# Side-chain changes in a minibinder against a gammaproteobacterial Nudix hydroxylase

The site on this Nudix hydroxylase from Gammaproteobacteria poses a mixed chemical problem. An exposed strand offers backbone hydrogen bonds, but its side chains alternate between hydrophobic groups and charged, mostly basic ones. A binder has to accommodate both kinds while keeping its own backbone aligned.

Target sequence: MKEFHRQAAVLLALSDRPKGQEEILLTLRAVHLSSHSGEVAFPGGKWEPGDPDLYATALREAEEEVGLVPQVFSFLGELQPSYTRQGTRVTPYVGRIPADVDLAPNPSELDELFWFPLAELVADKRVRTDVFEWRGEEYWSPAYRYAGHIIWGFTARVLVEFLARFYGIELGREHSAPEIRFRPK

Starting binder: DPFDDVVEAAMDGLFEGQEVEISIKNLEIKVDLIKDGKKGRLKIKIIKPSKAAYRLVRMLNKRLRELQ

This is the structural model for those sequences.
């Protein structure tokens, strides 16, 4: 039996709406997990013994968090594993779900579900570009404001890779929005 | 205001003990938080001066006062 200690998995779930109207399911983590800024994330969580692989982890966590029945998730592919700021290795799994799917947000896990339009990502209406150092290398990601939420950090990095790999659209670091660079002291 | 979001991000980084550098086409500043007891002040170096840079400086200082 394979084990995936200190690893996590997330679902990037696209609604099956008509072309140009697709949406990405996102969550707002529960209030006590954020200091009033809200933490926007894909459904998902950490691997646990009993999960046969990380895909099973993502489906189990999504069902617990948002009530998504695993059978309605039509797998399309996976994105590259990458690391959160806390060092957790996360593997994103991409698939489609019915636009009219029944979802049941779990209030012990999250405050809100919302749909982020793919068109907003394609238009690249970022409010800033964040630049970080990680293990001696420089990384960047956009930040998006949508419907009172801020999408940034790891979640935004996954969205950038998703757009490139599934739609062939490359978002660049350069933009008219301000760039903010963070350096350890 | 396009500076609102970058000001919030800067405060988050500064309170986490990071130095931040904010840049756009004709604006560049470097910001550090200097703590003296329970209150802090910003040490700001304006690398590319402009009206926008001075406005950003005022916004940063105002936001720090609000958080303290």
């Amino acid at each position: 039996m394979k084990e995936f200690h200190r690893q996590a998995a997330v679902l990037l779930a696209l609604s099956d709406r008509p072309k140009g109207q697709e949406e990405i399911l996102l969550t707002l983590r529960a209030v006590h997990l954020s200091s009033h800024s809200g933490e926007v994330a894909f459904p998902g969580g950490k691997w646990e013994p009993g999960d046969p692989d990380l895909y099973a982890t993502a489906l189990r966590e999504a069902e617990e968090e948002v009530g998504l029945v695993p059978q309605v998730f039509s797998f399309l592919g996976e994105l590259q594993p990458s690391y959160t700021r806390q060092g957790t290795r996360v593997t994103p799994y991409v698939g489609r779900i019915p636009a009219d799917v029944d979802l049941a947000p779990n209030p012990s896990e999250l405050d809100e579900l919302f749909w982020f339009p793919l068109a907003e990502l394609v238009a690249d209406k970022r409010v800033r570009t964040d630049v970080f150092e990680w293990r001696g290398e420089e990384y960047w990601s956009p930040a998006y404001r949508y419907a009172g939420h801020i999408i940034w950090g790891f979640t935004a990095r996954v969205l950038v890779e998703f757009l490139a790999r599934f739609y062939g659209i490359e978002l660049g670091r350069e933009h008219s929005a301000p760039e903010i660079r963070f350096r350890p002291k | 205001d396009p500076f609102d979001d970058v000001v919030e991000a800067a405060m988050d980084g500064l309170f986490e003990g990071q130095e931040v550098e904010i840049s756009i086409k004709n604006l560049e500043i470097k910001v550090d938080l200097i703590k003296d007891g329970k209150k802090g002040r910003l040490k700001i170096k304006i690398i590319k001066p402009s009206k926008a840079a001075y406005r950003l400086v005022r916004m940063l200082n105002k936001r720090l006062r609000e958080l303290q």

All structures are modelled, and every statement about binding is a prediction from those models, not a measurement. The binder has 68 residues, so any higher residue number belongs to the target.

Initially, the binder's first strand pairs with target Glu179, Arg181 and Arg183, while its first helix lies against Val127, Arg128, Pro178 and Ile180. Binder Asp5, Glu16 and Asp32 form salt bridges with target Arg145, Arg85 and Lys185, respectively. Each variant is built on the incumbent, the best design so far, and compared with it.

## The first strand and its surroundings

There is reason to expect that Gly17→Trp, Gln18→Met and Leu33→Glu together weaken binding. In the incumbent, Gly17 grazes target Lys185, Gln18 rests on Phe182 and Arg183, and the Leu33 backbone hydrogen-bonds to Lys185. The variant cannot be placed reliably on the target, so its contacts offer no explanation.

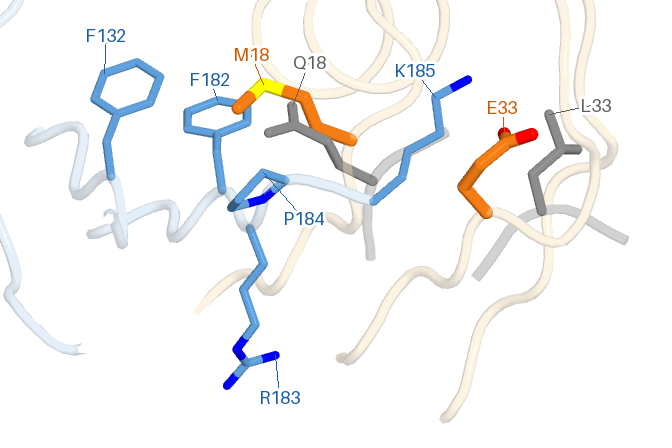
Gln18→Met and Leu33→Glu near target Phe182, Arg183 and Lys185, with old side chains gray, new ones orange and target residues blue. These views use one predicted model apiece and draw its polar contacts as dashes; only those that persist from model to model count as bonds in the text.

As a result of Glu19→Asn and Val57→Ala, affinity is predicted to rise. Asn19 retains the backbone pairing with target Arg183 and the packing on Lys185, while binder Glu21 gains contact with Arg181. Position 57, in the second helix, makes no lasting target contact in either form. Neither change can be credited alone, and both enter the incumbent.

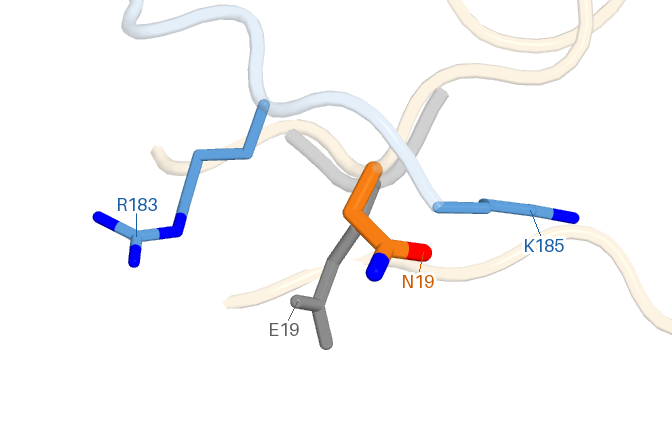
Glu19→Asn beside target Arg183 and Lys185.

Following Pro2→Ile, the binder is expected to bind about as strongly as before. Proline in this N-terminal loop only brushes target Pro178, and isoleucine brushes both Pro178 and Val127, probably too lightly for its hydrophobic surface to matter. The incumbent stands.

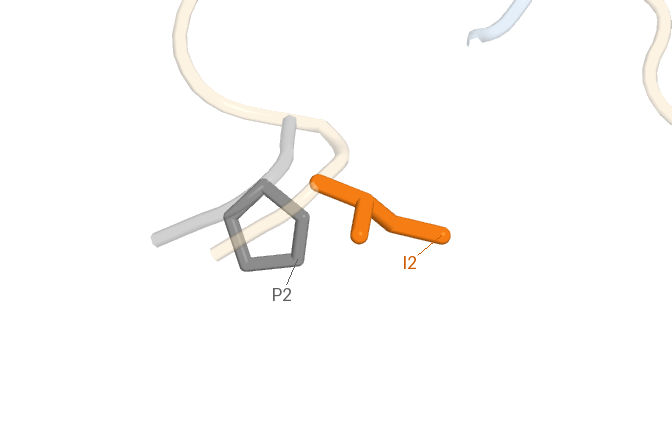
Pro2→Ile, with no target residue close enough to be drawn.

The variant with Gln18→Arg, Val20→Lys and Asp32→Ser has a lower modelled affinity than the incumbent. Val20 had packed on target Ile180 and Phe182, whereas Lys20 lies near the like charge of Arg183. Ser32 loses the salt bridge to Lys185. The strand slips, with Arg18, Lys20 and Glu21 taking new backbone partners, and binder Phe3 leaves Pro178. Adding positive charge beside a basic strand, at the expense of hydrophobic packing, plausibly contributes.

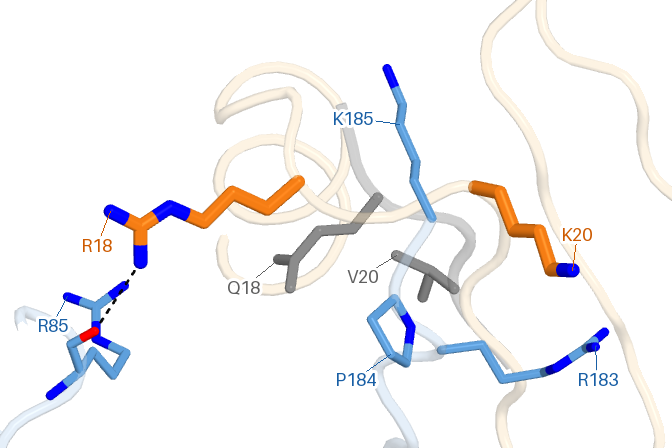
Gln18→Arg and Val20→Lys near target Arg85, Arg183 and Lys185, with the old binder laid onto the new pose.

For Pro2→Ile, Gln18→Asn and Asn19→Glu, the prediction is enhanced binding. Ile2 remains peripheral, Asn18 packs on target Arg183 as well as Phe182, and the restored Glu19 keeps the contacts of Asn19. Binder Gly17 gains a backbone hydrogen bond with Lys185 and Asp32 packs against that lysine, although Glu21 loses its packing on Arg181. A better-seated strand end may explain the gain. All three changes are carried forward.

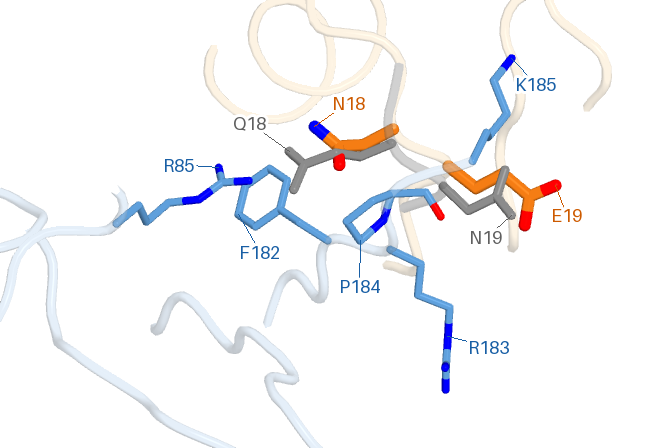
Gln18→Asn and Asn19→Glu near target Phe182, Arg183 and Lys185.

Ile2→Pro, Asn18→Tyr and Asp32→Glu are together expected to make binding weaker. Pro2 has no persistent contact. Tyr18 extends to target Pro184 and hydrogen-bonds to Arg85, and binder Asp5 gains a salt bridge with Arg128. However, Glu32 touches Lys185 without the salt bridge that aspartate made, suggesting that reach matters there as well as charge.

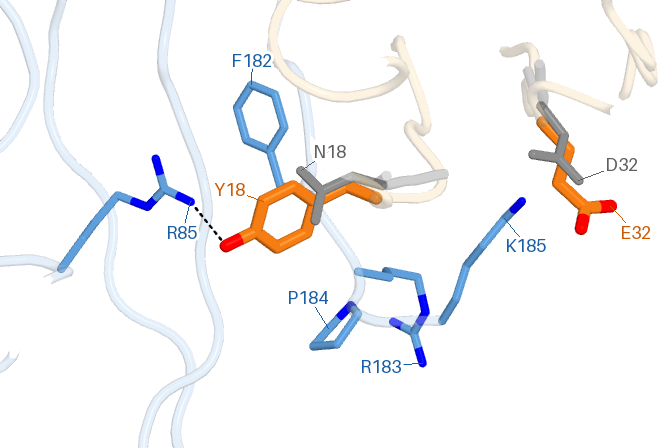
Asn18→Tyr and Asp32→Glu near target Arg85, Phe182, Pro184 and Lys185.

With Phe3→Tyr and Glu19→Gln, predicted affinity is lost. Tyr3 gives up the helix's contact from this position to target Pro178. Gln19 stays paired with Arg183, but neither it nor binder Asp32 now packs on Lys185. Glu21 gains packing and a salt bridge, which apparently do not offset loosening at both ends of the site.

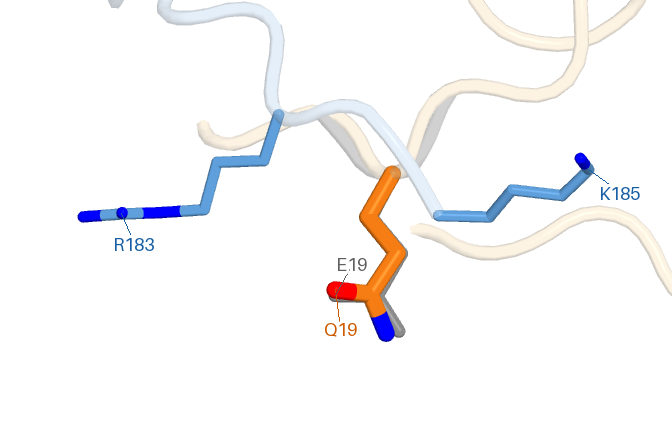
Glu19→Gln beside target Arg183 and Lys185.

## The strand pairing and the adjoining helix

Following Ile24→Thr, the binder is predicted to bind much more strongly. Both residues pack on target Pro178 at the end of the binder's first strand. Elsewhere, binder Glu21 gains a salt bridge with Arg183, and Leu33 loses its hydrogen bond to Lys185. Threonine keeps the β-branching that suits strands while being smaller and more polar, which may fit this edge better, although the contacts hardly explain so large an effect. Thr24 joins the incumbent.

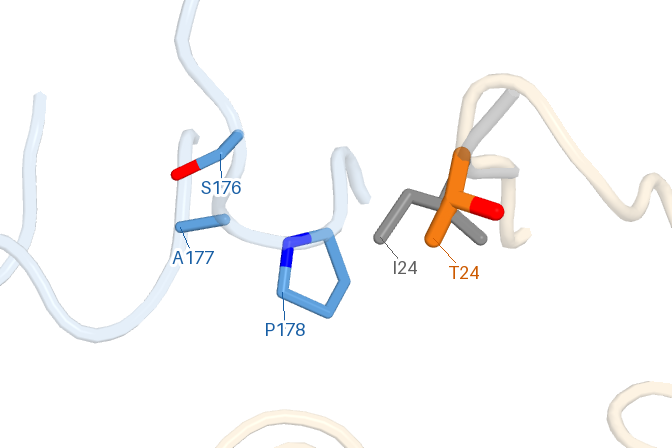
Ile24→Thr beside target Ser176, Ala177 and Pro178.

Combining Asn18→Phe, Ile22→Tyr and Asp32→Asn gives a far lower computed affinity. The binder adopts a different pose, with Phe18 moving from target Arg183 to Ile180 and Phe182. Tyr22 loses the hold that isoleucine had on Ile180, and neutral Asn32 exchanges the Lys185 salt bridge for a hydrogen bond to Arg183. Any of the three could drive the rearrangement.

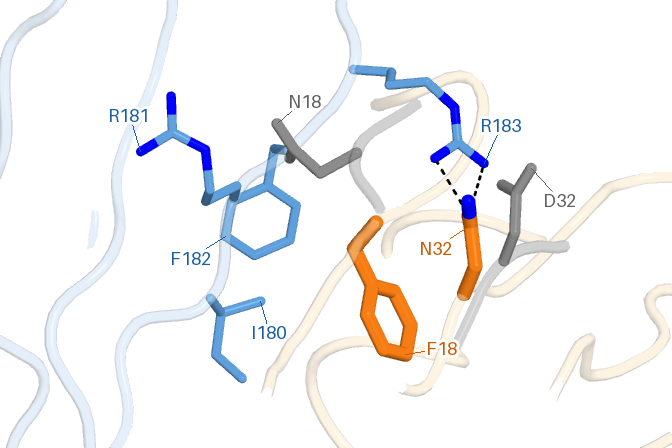
Asn18→Phe and Asp32→Asn near target residues Ile180 to Arg183, with the old binder laid onto the new pose.

For Ala10→Leu and Glu19→Leu, the models indicate sharply reduced binding. Leu10, in the first helix, presses on target Ile180, which alanine only skimmed, while binder Val20 loses Ile180 and Phe3 loses Pro178. Leu19 keeps its backbone pairing but not its packing on Lys185. The added bulk in the helix may displace neighbours that already covered the hydrophobic patch.

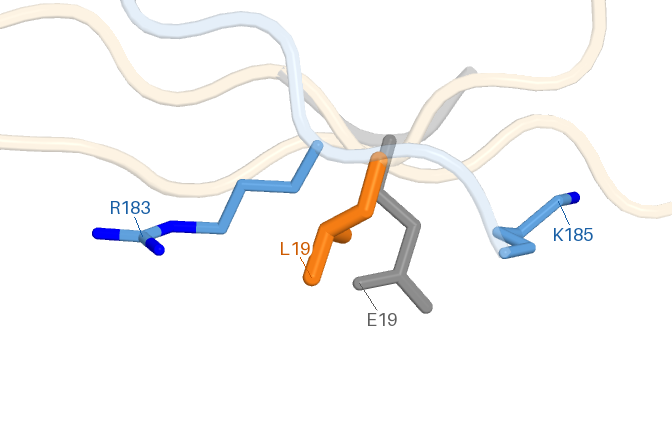
Glu19→Leu beside target Arg183 and Lys185.

There is reason to expect that Ser23→Tyr leaves binding about the same. The backbone bond to target Glu179 persists, and the tyrosine adds packing and a hydrogen bond to Arg181, while binder Gly17 loses its bond to Lys185. This position evidently has room for a ring, but Ser23 is retained.

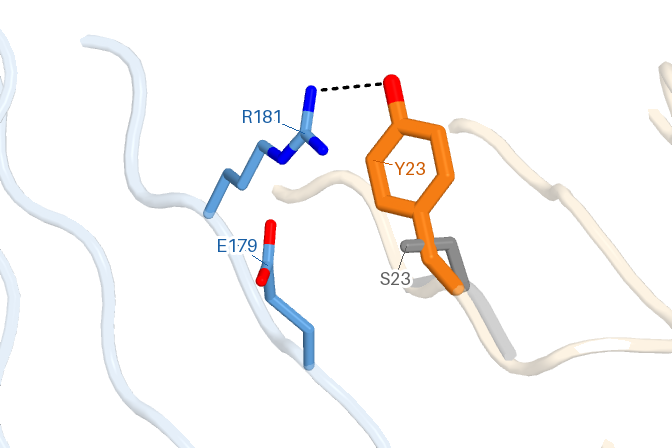
Ser23→Tyr beside target Glu179 and Arg181.

As a result of Ser23→Pro, predicted affinity falls steeply. Proline touches target Glu179 and Arg181 but has no amide hydrogen to donate, and the backbone bond to Glu179 disappears. Binder Ile22 also leaves Ile180, and Lys30 approaches the like-charged Arg183. Since serine and tyrosine perform alike, the backbone seems to be what matters here.

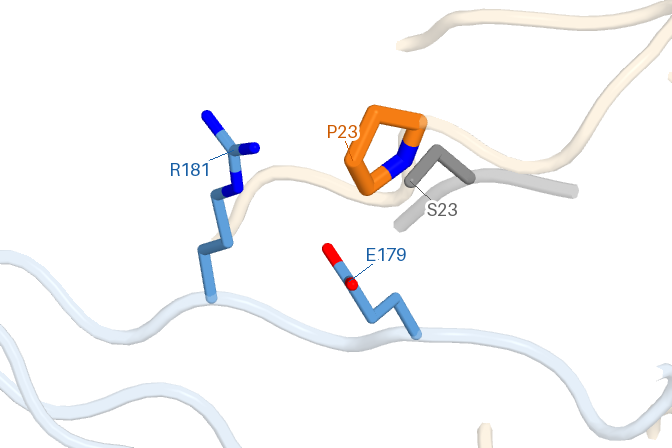
Ser23→Pro beside target Glu179 and Arg181.

Following Phe3→Tyr, Glu16→Lys and Glu21→Phe, modelled binding is about as strong as before. This time Tyr3 stays on target Pro178. Lys16 loses the salt bridge to Arg85 and Phe21 the one to Arg183, but Phe21 keeps the backbone pairing and lies against Arg181 and Arg183. An aromatic ring can pack well on arginine, which may compensate. The incumbent is unchanged.

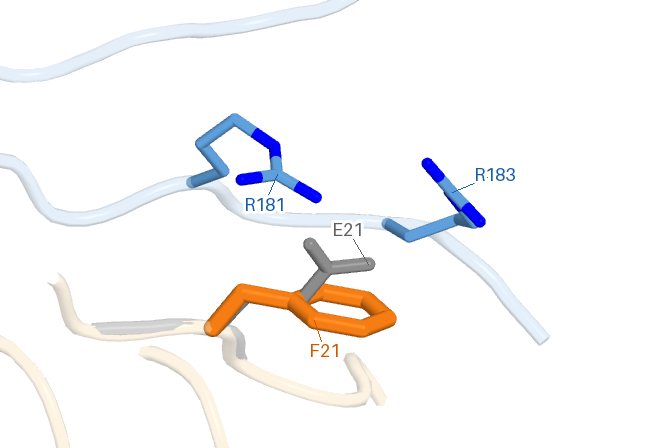
Glu21→Phe beside target Arg181 and Arg183.

The variant with Phe3→Ala, Ala9→Leu and Ile22→Val appears in the models to have far lower affinity. Ala3 no longer reaches target Pro178, and Val22 makes only glancing contact with Ile180. Leu9 extends beyond Arg128 to Ile180 and Phe182, while binder Val20 loses Ile180 and Asp5 loses Val127. Both lost packing and new crowding could contribute.

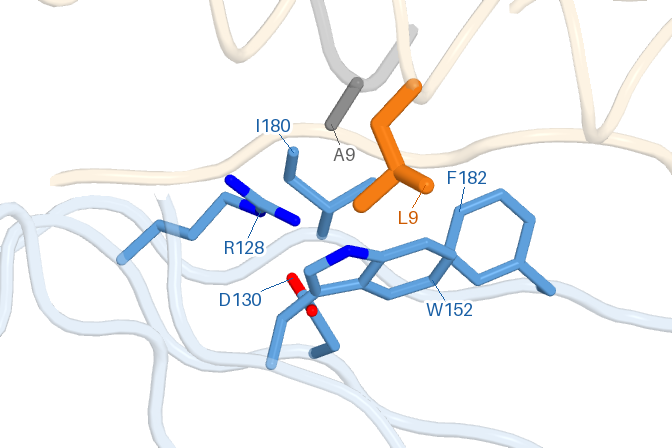
Ala9→Leu among target Arg128, Trp152, Ile180 and Phe182.

## The turn region and the helix face

For Glu19→Asp, the prediction is essentially no effect on binding. The shorter acid preserves the backbone pairing with target Arg183 and the packing on Lys185. Nearby contacts shuffle, with binder Glu21 gaining a salt bridge to Arg181 and Asp32 losing its packing on Lys185. Either acid seems to suit this basic neighbourhood, and Glu19 stays.

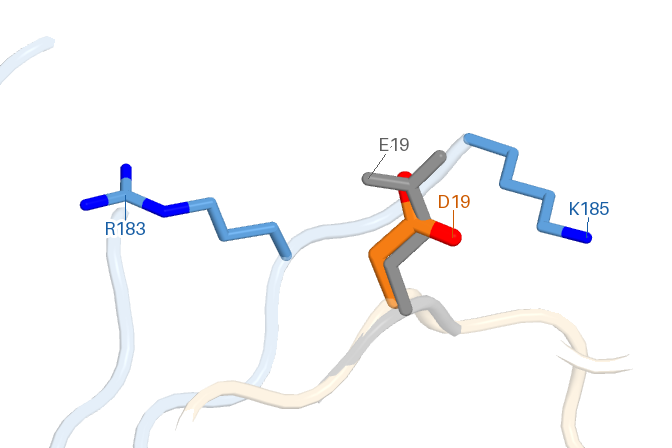
Glu19→Asp beside target Arg183 and Lys185.

Asn18→Val is expected to make binding much weaker. Asn18 packs on target Arg183, but the variant has no dependable pose from which to read new contacts. Asparagine readily adopts turn geometries that β-branched valine resists, so the backbone shape just after binder Gly17 is one possible explanation.

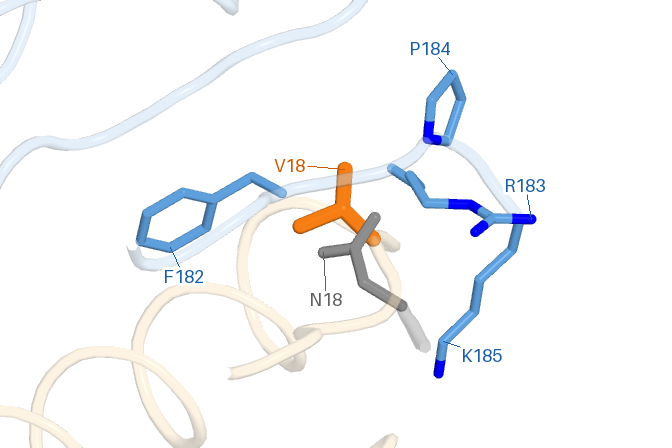
Asn18→Val near target Phe182, Arg183, Pro184 and Lys185.

With Glu16→Ser, predicted affinity is neither gained nor lost to any clear degree. The salt bridge from the end of the helix to target Arg85 disappears, and binder Leu33 recovers its backbone bond to Lys185. As the Lys16 variant also suggests, this ion pair probably contributes little. Glu16 remains.

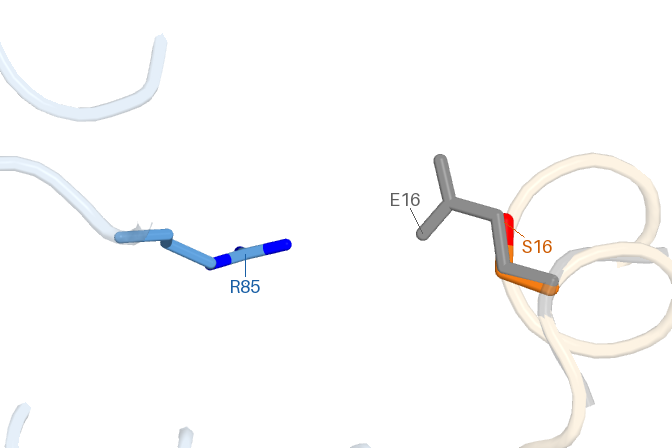
Glu16→Ser near target Arg85.

Following Ala10→Phe, the binder is predicted to bind far more weakly. Alanine just touches target Ile180, yet the larger ring finds no stable target contact. As with Leu10, binder Phe3 loses Pro178 and Val20 loses Ile180, and here Glu19 also leaves Lys185. This single change supports the inference that bulk at position 10 disturbs how helix and strand sit together on the target.

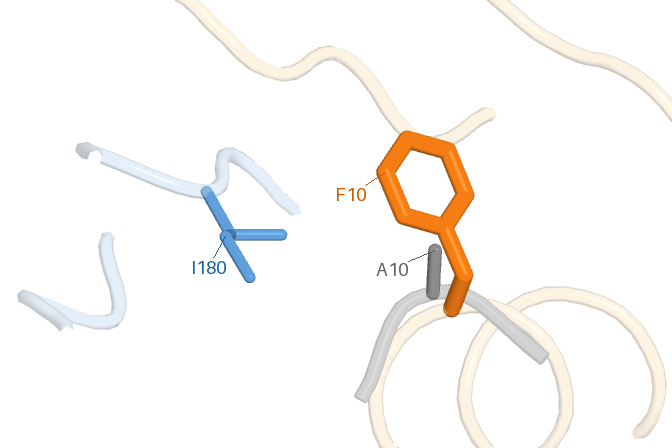
Ala10→Phe near target Ile180.

## What the site asks of a binder

The best design overall is the Ile24→Thr variant, which also carries Pro2→Ile, Gln18→Asn and Val57→Ala. Its interface is modelled with confidence, and it is predicted to bind far more strongly than the starting binder.

Final binder: DIFDDVVEAAMDGLFEGNEVEISTKNLEIKVDLIKDGKKGRLKIKIIKPSKAAYRLARMLNKRLRELQ

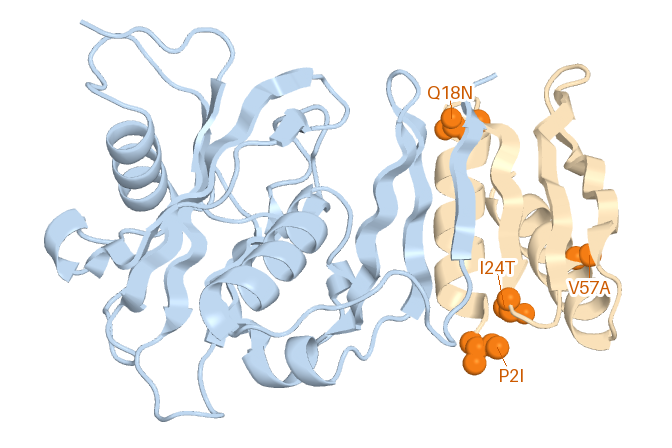
The whole final complex, with the target pale blue, the binder pale orange and side chains that differ from the start as orange spheres.

The predictions favor an unbroken backbone pairing of binder residues 17, 19, 21 and 23 with target Lys185, Arg183, Arg181 and Glu179. Alongside it, binder Phe3, Val6, Val20 and Ile22 provide hydrophobic cover for target Pro178, Ile180 and Phe182. Position 10, and possibly 9, should stay small. Threonine is strongly preferred to isoleucine at 24, and asparagine is the best-supported choice at 18.

On the charged side, the models favor aspartate at 32 and an acid or asparagine at 19, both facing target Lys185, although the evidence at 32 comes only from combined changes. Positions 2, 16 and 23, and probably 21, allow more latitude. The changes to avoid are proline within the paired strand, valine at 18, bulk at 10 and, less certainly, positive charge at 20. An added contact is of little predicted value when it displaces the packing already there.